# Mutating a minibinder against an AMP-binding enzyme C-terminal domain

The target is an AMP-binding enzyme C-terminal domain-containing protein.

Target sequence: MDEDGYVYIMDRKKDMIKSGGVAMWPREIEEVILRHPAVKEAAVIGIPDSEWGEGVHAIIVLKDGEMATEQEIINFCKKHMASYKKPKSIEFLKSLPVSAYGKILKRELRERYWLGRERKV

Starting binder sequence: GNYLTEERAEEIGHRLMARAYAEVDRRHGNPETPQVRREERAARRAVFAVYKRLLREVERQAAQ

Predicted starting complex, target first:
Amino acid sequence: MDEDGYVYIMDRKKDMIKSGGVAMWPREIEEVILRHPAVKEAAVIGIPDSEWGEGVHAIIVLKDGEMATEQEIINFCKKHMASYKKPKSIEFLKSLPVSAYGKILKRELRERYWLGRERKV
Amino acid sequence: GNYLTEERAEEIGHRLMARAYAEVDRRHGNPETPQVRREERAARRAVFAVYKRLLREVERQAAQ
């Protein structure tokens, strides 16, 4: 793995998802998803939810030649964490957007979900 | 006594939410059926109502 010498800041406050008053931390959810044998990469973000403020959205890159459905990943999450933390929705991409330094660009992942809205962190 | 903090209110919210979802799962198993989703939404609404009351108490204490 090429680590360009950059260290991800593990302060999860900026990435915290607040849903119905309950704070959820993307890293905890990502770590569970990454235990799934078909998953290569995962990024968890908050997306708008009209009732709860934010909903948990997982963006997943599958390993080459692997298959998994949204329902299979959600069911996996229910078995390996508190059920209320499971993703509301899942999106599959071929790759995650990263900076020149290898940082996953969650702002780009959020962009189409928060168009015209201000996200409070 | 002790005062209620935002952090404590969040902790209570987490515990109530986990309990509520676990009860739905206990009654129905793990499938994500429309009925399970409806019960989860109802449970979340109930927990959120309690959480809003806790936050109002935090705000009341801060105004003293």
């Amino acid at each position: 793995m090429d680590e360009d010498g950059y260290v991800y800041i593990m302060d999860r406050k900026k990435d915290m998802i607040k849903s119905g008053g309950v704070a959820m931390w993307p890293r905890e959810i990502e770590e569970v998803i990454l235990r799934h044998p078909a998953v290569k990469e995962a990024a968890v973000i908050g997306i708008p939810d009209s009732e709860w403020g934010e909903g948990v959205h997982a963006i997943i890159v599958l390993k080459d030649g692997e298959m998994a459905t949204e329902q299979e990943i959600i069911n996996f999450c229910k078995k390996h964490m508190a059920s209320y933390k499971k993703p509301k929705s899942i999106e599959f991409l071929k790759s995650l957007p990263v900076s020149a330094y290898g940082k996953i660009l969650k702002r780009e992942l959020r962009e189409r979900y928060w168009l015209g809205r201000e996200r409070k962190v | 006594g002790n005062y209620l903090t935002e952090e404590r209110a969040e902790e209570i919210g987490h515990r109530l939410m986990a309990r509520a979802y676990a009860e739905v799962d206990r009654r129905h198993g793990n499938p994500e059926t429309p009925q399970v989703r409806r019960e989860e939404r109802a449970a979340r609404r109930a927990v959120f109502a309690v959480y809003k009351r806790l936050l109002r108490e935090v705000e009341r204490q801060a105004a003293q």

All structures and outcomes here are computed predictions, and none is a laboratory measurement.

## The binder's two helices

The first mutant combines H14R, R44H and Y51F, and predicted binding is essentially unchanged from the starting design, which remains the reference. In helix 1, His14 hydrogen-bonds to the target's Ala23 backbone and Tyr84, whereas arginine only grazes them. In helix 2, His44 and Phe51 give up hydrogen bonds but still rest on the target's Trp52 and Gly21, respectively. Those bonds seem dispensable in this setting.

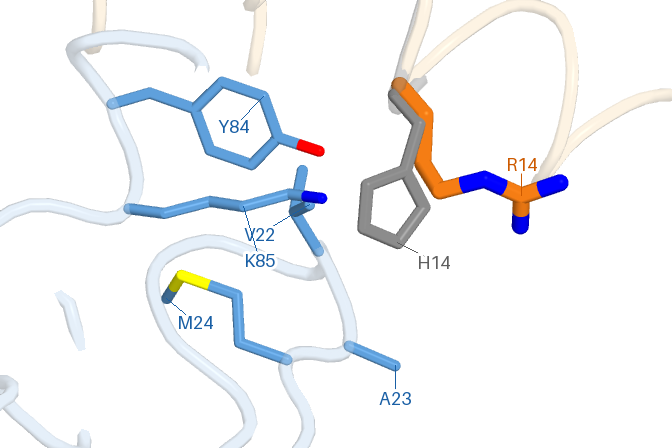
H14R near the target's Val22, Ala23 and Tyr84, with the old side chain gray, the new one orange and target residues blue. The close-ups each come from a single predicted structure, whose polar contacts are dashed; a bond that most other predictions lack is treated as absent in the text.

Y21E with F48L gives a poorer predicted binder, and neither is kept. In the reference, Tyr21 lies against the target's Ser83 and Tyr84, while Phe48 covers its Gly20, Gly21 and Trp52. The mutant cannot be placed reliably. Removing both rings may cost too much packing, particularly with a charge replacing one.

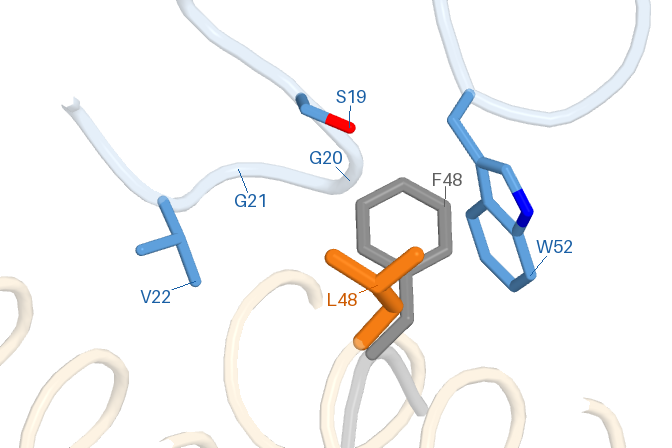
F48L, overlaid on the earlier design's pose, beside the target's Gly20, Gly21 and Trp52.

## The connecting loop and its flanking helices

M17V and P31E together are predicted to strengthen binding, making this mutant the reference. Valine keeps methionine's hydrophobic contact with the target's Tyr84, and Glu31, like the proline, only skims the target. Next door, the backbone of the binder's Glu32 gains hydrogen bonds to the target's Gln71 and Asn75, so removing the rigid proline may let the loop settle differently.

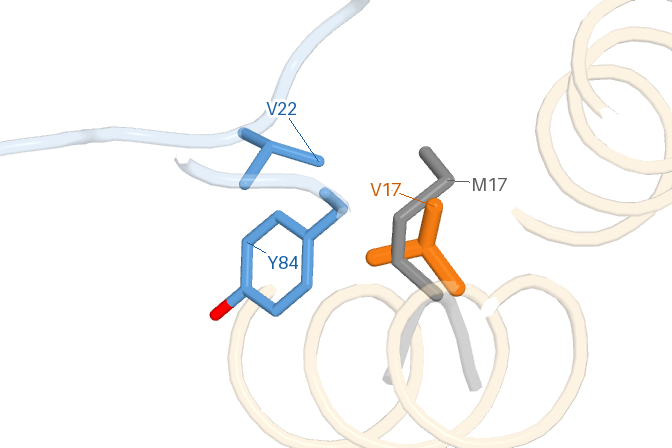
M17V beside the target's Val22 and Tyr84.

Pairing V17A with E32V is predicted to destabilize the complex severely, so the reference stands. No dependable binding arrangement emerges. Alanine offers less surface to the target's Tyr84, and valine cannot replace Glu32's salt bridges to the target's Lys78 and Lys86. Either change could be responsible.

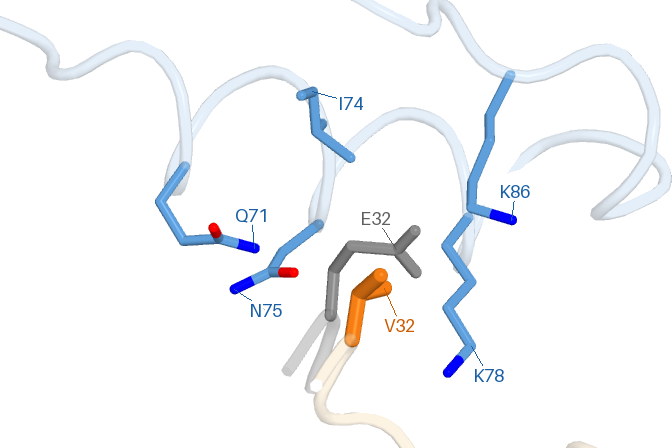
E32V among the target's Ile74, Lys78 and Lys86.

With E32Y and Y51V, the modelled interaction gets much weaker, and both are discarded. The binder's position is again uncertain. The same two salt bridges are impossible with tyrosine, and the short Val51 may not reach the target's Gly21, where the Tyr51 ring lay.

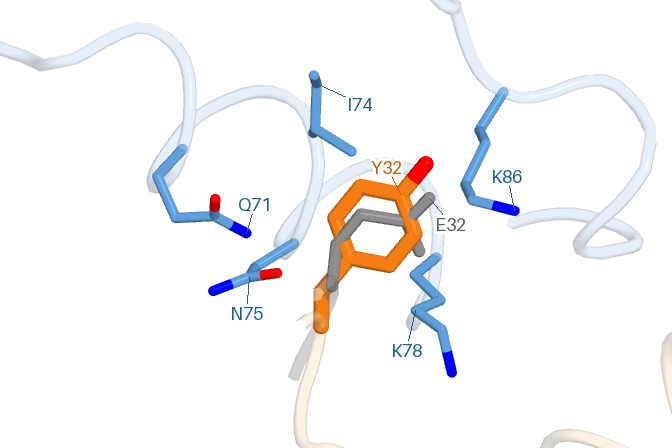
E32Y near the target's Ile74, Lys78 and Lys86.

The D25M, R44Q mutant is a far poorer predicted binder and is set aside. Asp25, in helix 1, pairs with the target's Lys78 and hydrogen-bonds to its Ser83, a polar role that methionine suits badly. Arg44 bonds to the target's Ser19 and leans on its Trp52. Without a trustworthy model of the mutant complex, what glutamine retains is unknown.

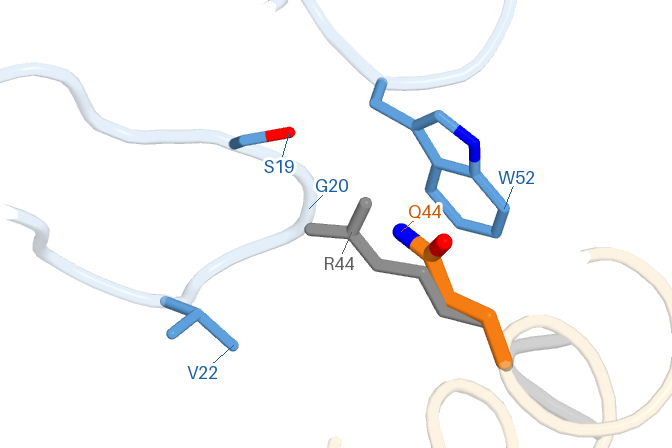
R44Q, superimposed on the earlier design's pose, near the target's Ser19 and Trp52.

The combination of G13Q, V17M and N30D is computed to be favorable and becomes the reference. Gly13 made no lasting contact, but glutamine reaches the target's Gly21 backbone and Val22. The restored Met17 spans the target's Val22 and Tyr84. In the loop, Asp30 settles against the target's Asn75, while Gly29 takes over Asn30's backbone hydrogen bond to the target's Lys78. Broader coverage plausibly explains the gain.

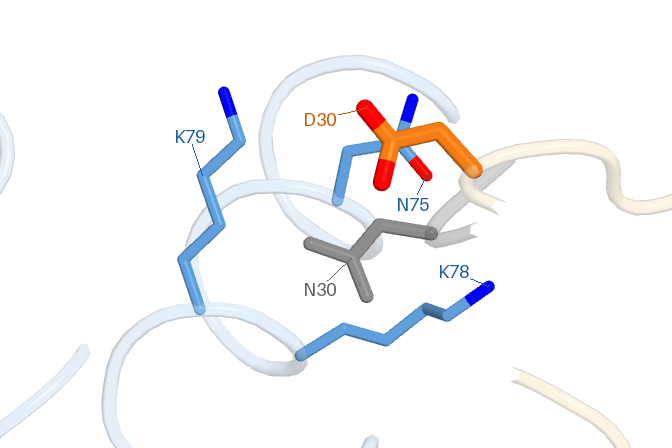
N30D beside the target's Asn75, Lys78 and Lys79.

## The helix faces over the target's Trp52 and Tyr84

F48A plus Y51F leaves predicted binding about level, and the reference stays. Alanine loses Phe48's contacts with the target's Gly20 and Trp52, and Phe51 only brushes its Gly21. This end of helix 2 apparently contributes little here, which suggests that Y21E may have been the costlier partner of F48L.

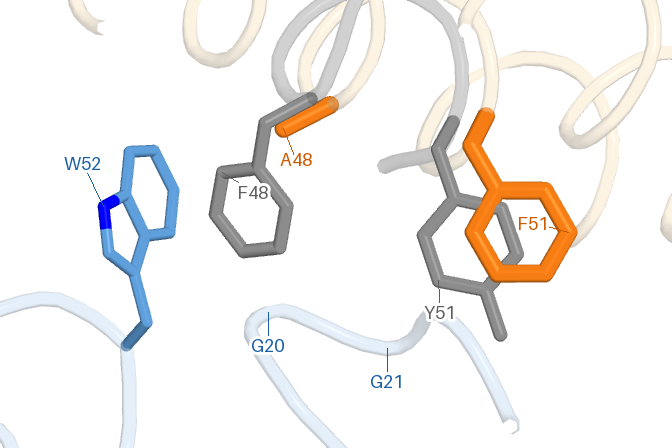
F48A and Y51F near the target's Gly20, Gly21 and Trp52.

A18D and R44H are predicted to stabilize the complex, and both are carried forward. Asp18 touches the target's Tyr84 as alanine did. His44 preserves arginine's packing on the target's Ser19 and Trp52 and now hydrogen-bonds to the backbones of both Ser19 and Gly20. A compact polar ring may suit this spot, although R44H brought no net gain in the first mutant, so its partners may matter.

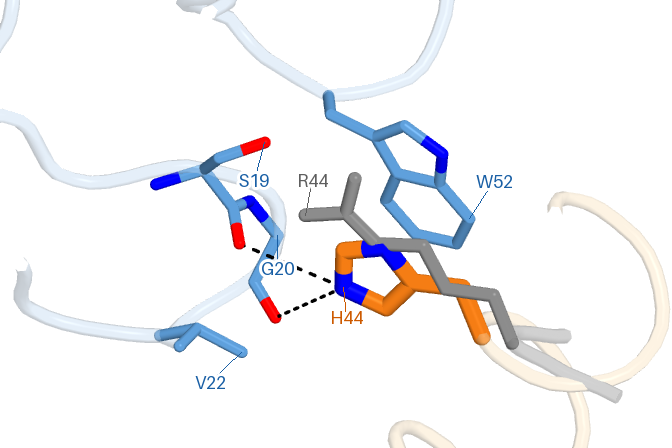
R44H against the target's Ser19, Gly20 and Trp52.

H14W with D18V is computed to be highly unfavorable, and the reference is retained. The mutant has no convincing placement on the target. Bulky tryptophan may not fit where His14 bonds to the target's Ala23 and Tyr84, and valine, which favors helices only weakly, could also disturb position 18 beside that tyrosine.

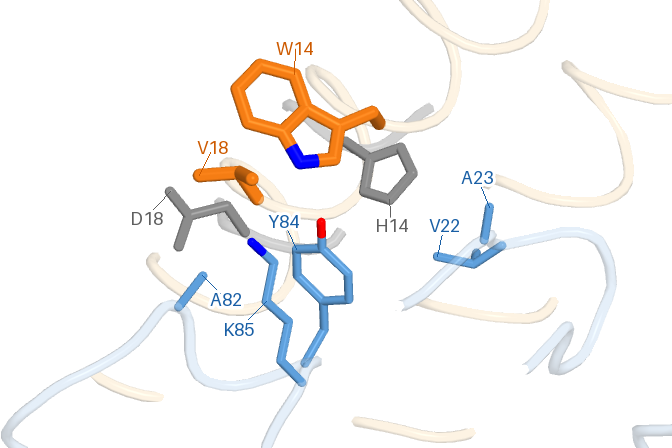
H14W and D18V around the target's Ala23 and Tyr84.

## The loop along the target's Ile74 and the neighboring polar contacts

Introducing E32L and P34E yields a better predicted binder, the new reference. Leucine surrenders Glu32's salt bridges to the target's Lys78 and Lys86 and nestles against its Gln71 and Ile74. The binder's Asp30 gains a salt bridge to the target's Lys79 and a backbone hydrogen bond to its Asn75. Position 34, in helix 2, makes no persistent contact before or after. Glu32's charge is therefore not essential, and the earlier valine and tyrosine losses may reflect shape or the accompanying mutations.

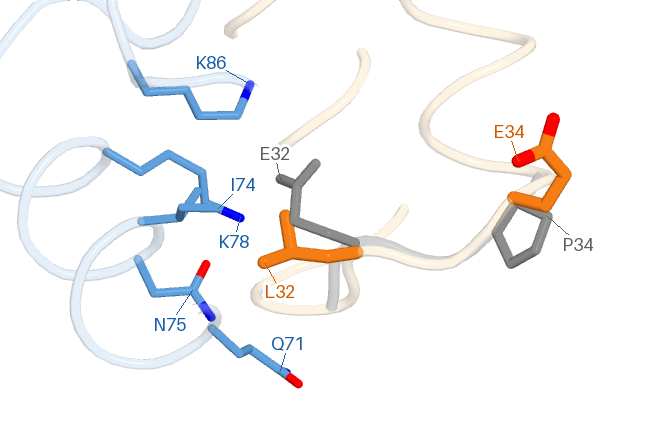
E32L and P34E, with the target's Gln71, Ile74, Lys78 and Lys86.

Q13A alongside L32M is predicted to weaken binding, so neither is adopted. Alanine loses Gln13's hydrogen bond, by now to the target's Gly20 backbone, and scarcely reaches its Val22. Methionine stays on the target's Ile74 but trades Gln71 for Lys86, and the binder's Asp25 stops packing on the target's Lys78. Contacts gained elsewhere apparently do not compensate.

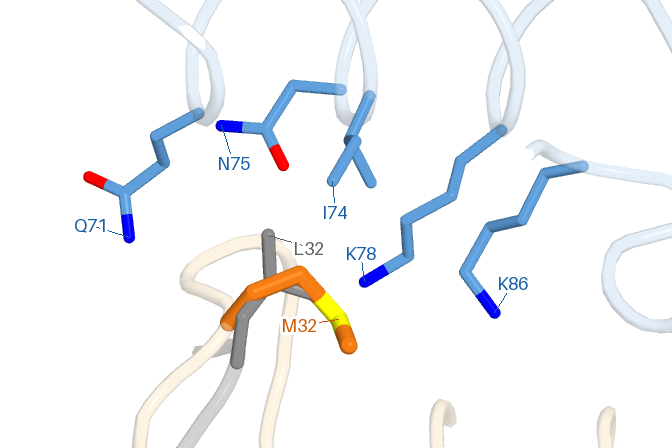
L32M among the target's Gln71, Ile74 and Lys86.

The modelled interaction gets far weaker with Y3E, Q13K and H44F, which are all dropped. Position 3 stays clear of the target, and Lys13 still meets its Val22 while bonding to Gly21 instead of Gly20. Phe44 packs more widely than histidine but cannot hydrogen-bond to the target's Ser19 and Gly20 backbones. His14 also loses its bond to the target's Ala23. Extra packing seems a poor substitute for these polar contacts.

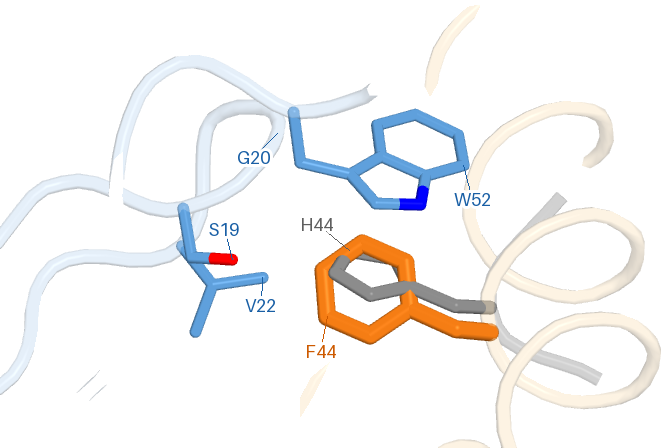
H44F beside the target's Ser19, Gly20, Val22 and Trp52.

D25T and R45S are predicted to weaken binding greatly, leaving the reference in place. Threonine reduces Asp25's salt bridge with the target's Lys78 to a hydrogen bond and misses its Ser83. In helix 2, serine replaces Arg45's salt bridge to the target's Glu51, and its packing on Trp52, with hydrogen bonds. The binder's Arg41 picks up both partners, seemingly without making up for the lost charge pairs.

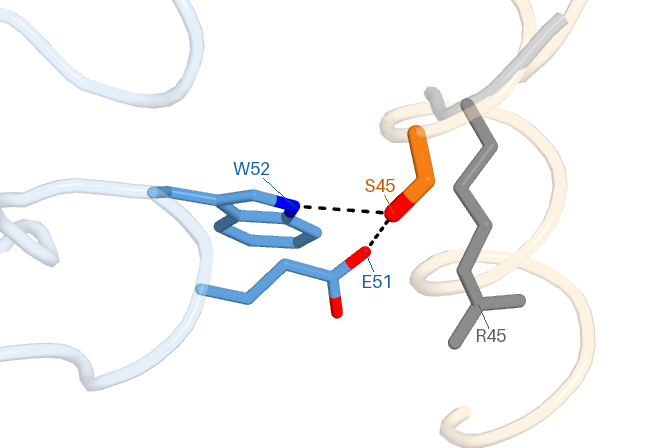
R45S next to the target's Glu51 and Trp52.

Q13R combined with D30L makes a much poorer predicted binder and is not kept. Like lysine, Arg13 bonds to the target's Gly21 backbone, and His14 again releases the target's Ala23. Leu30 maintains the contacts with the target's Asn75 but forfeits Asp30's salt bridges to its Lys78 and Lys79. An uncharged side chain probably suits that pair of lysines less well.

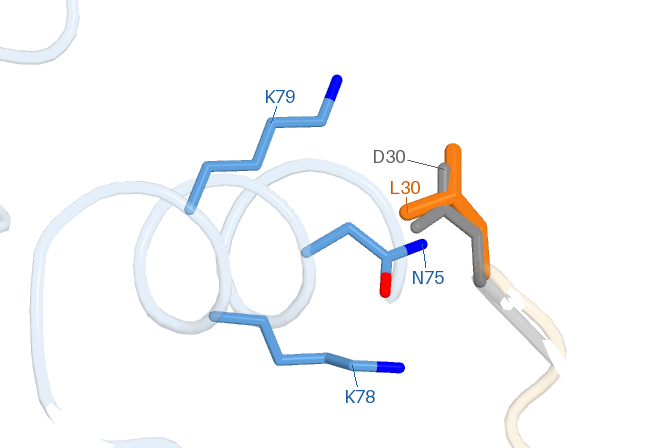
D30L near the target's Asn75, Lys78 and Lys79.

Together, Y21F, L32Y and F48M are predicted to destabilize the complex strongly, and the reference holds. Phe21 keeps tyrosine's packing partners. The larger Tyr32 touches the target's Ile74 and Lys86 but leaves Gln71, while Met48 moves off the target's Gly20 and Trp52 onto Gly21. The binder's Gln13 contacts and His14's bond to the target's Ala23 also vanish, hinting at a shift across the interface.

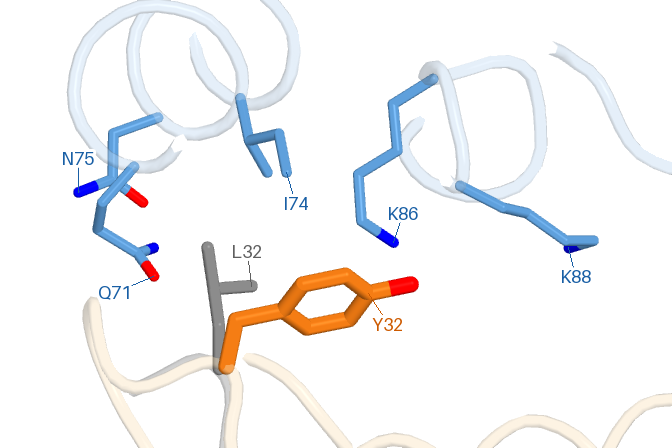
L32Y among the target's Gln71, Ile74 and Lys86.

## The whole interface

The best design is the reference established by E32L and P34E, a far better predicted binder than the start. It carries G13Q, A18D, N30D, P31E, E32L, P34E and R44H.

Final binder sequence: GNYLTEERAEEIQHRLMDRAYAEVDRRHGDELTEQVRREERAAHRAVFAVYKRLLREVERQAAQ

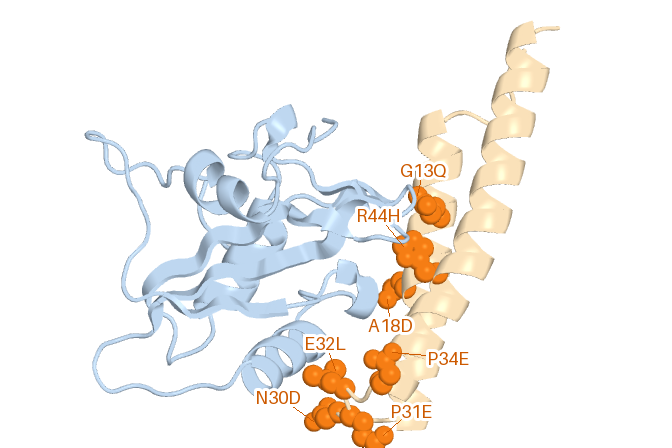
The final complex, with the target pale blue, the binder pale orange and side chains that differ from the start as orange spheres.

Because every mutant combines mutations, preferences at single positions are inferences. In helix 1, the predictions favor hydrophobic packing on the target's Tyr84 from Met17 and Tyr21, with Asp18 alongside. They also favor Gln13 and His14 as hydrogen-bond partners for the target's backbone at Gly20 and Ala23.

Around the loop, they favor acidic side chains at binder positions 25 and 30, facing the target's Lys78 and Lys79, and a medium-sized hydrophobic leucine at 32, against its Ile74. In helix 2, they favor His44 bonding to the target's Ser19 and Gly20 backbones, and Arg45 engaging its Glu51 and Trp52. The binder's Glu40 retains its untested salt bridge to the target's Lys86, while positions 48 and 51 tolerate alanine and phenylalanine, respectively.

The predictions argue against combinations that remove the charges at binder positions 25, 30 or 45, put a positive charge at 13 or a negative one at 21, or place bulky aromatic side chains at 14, 32 or 44.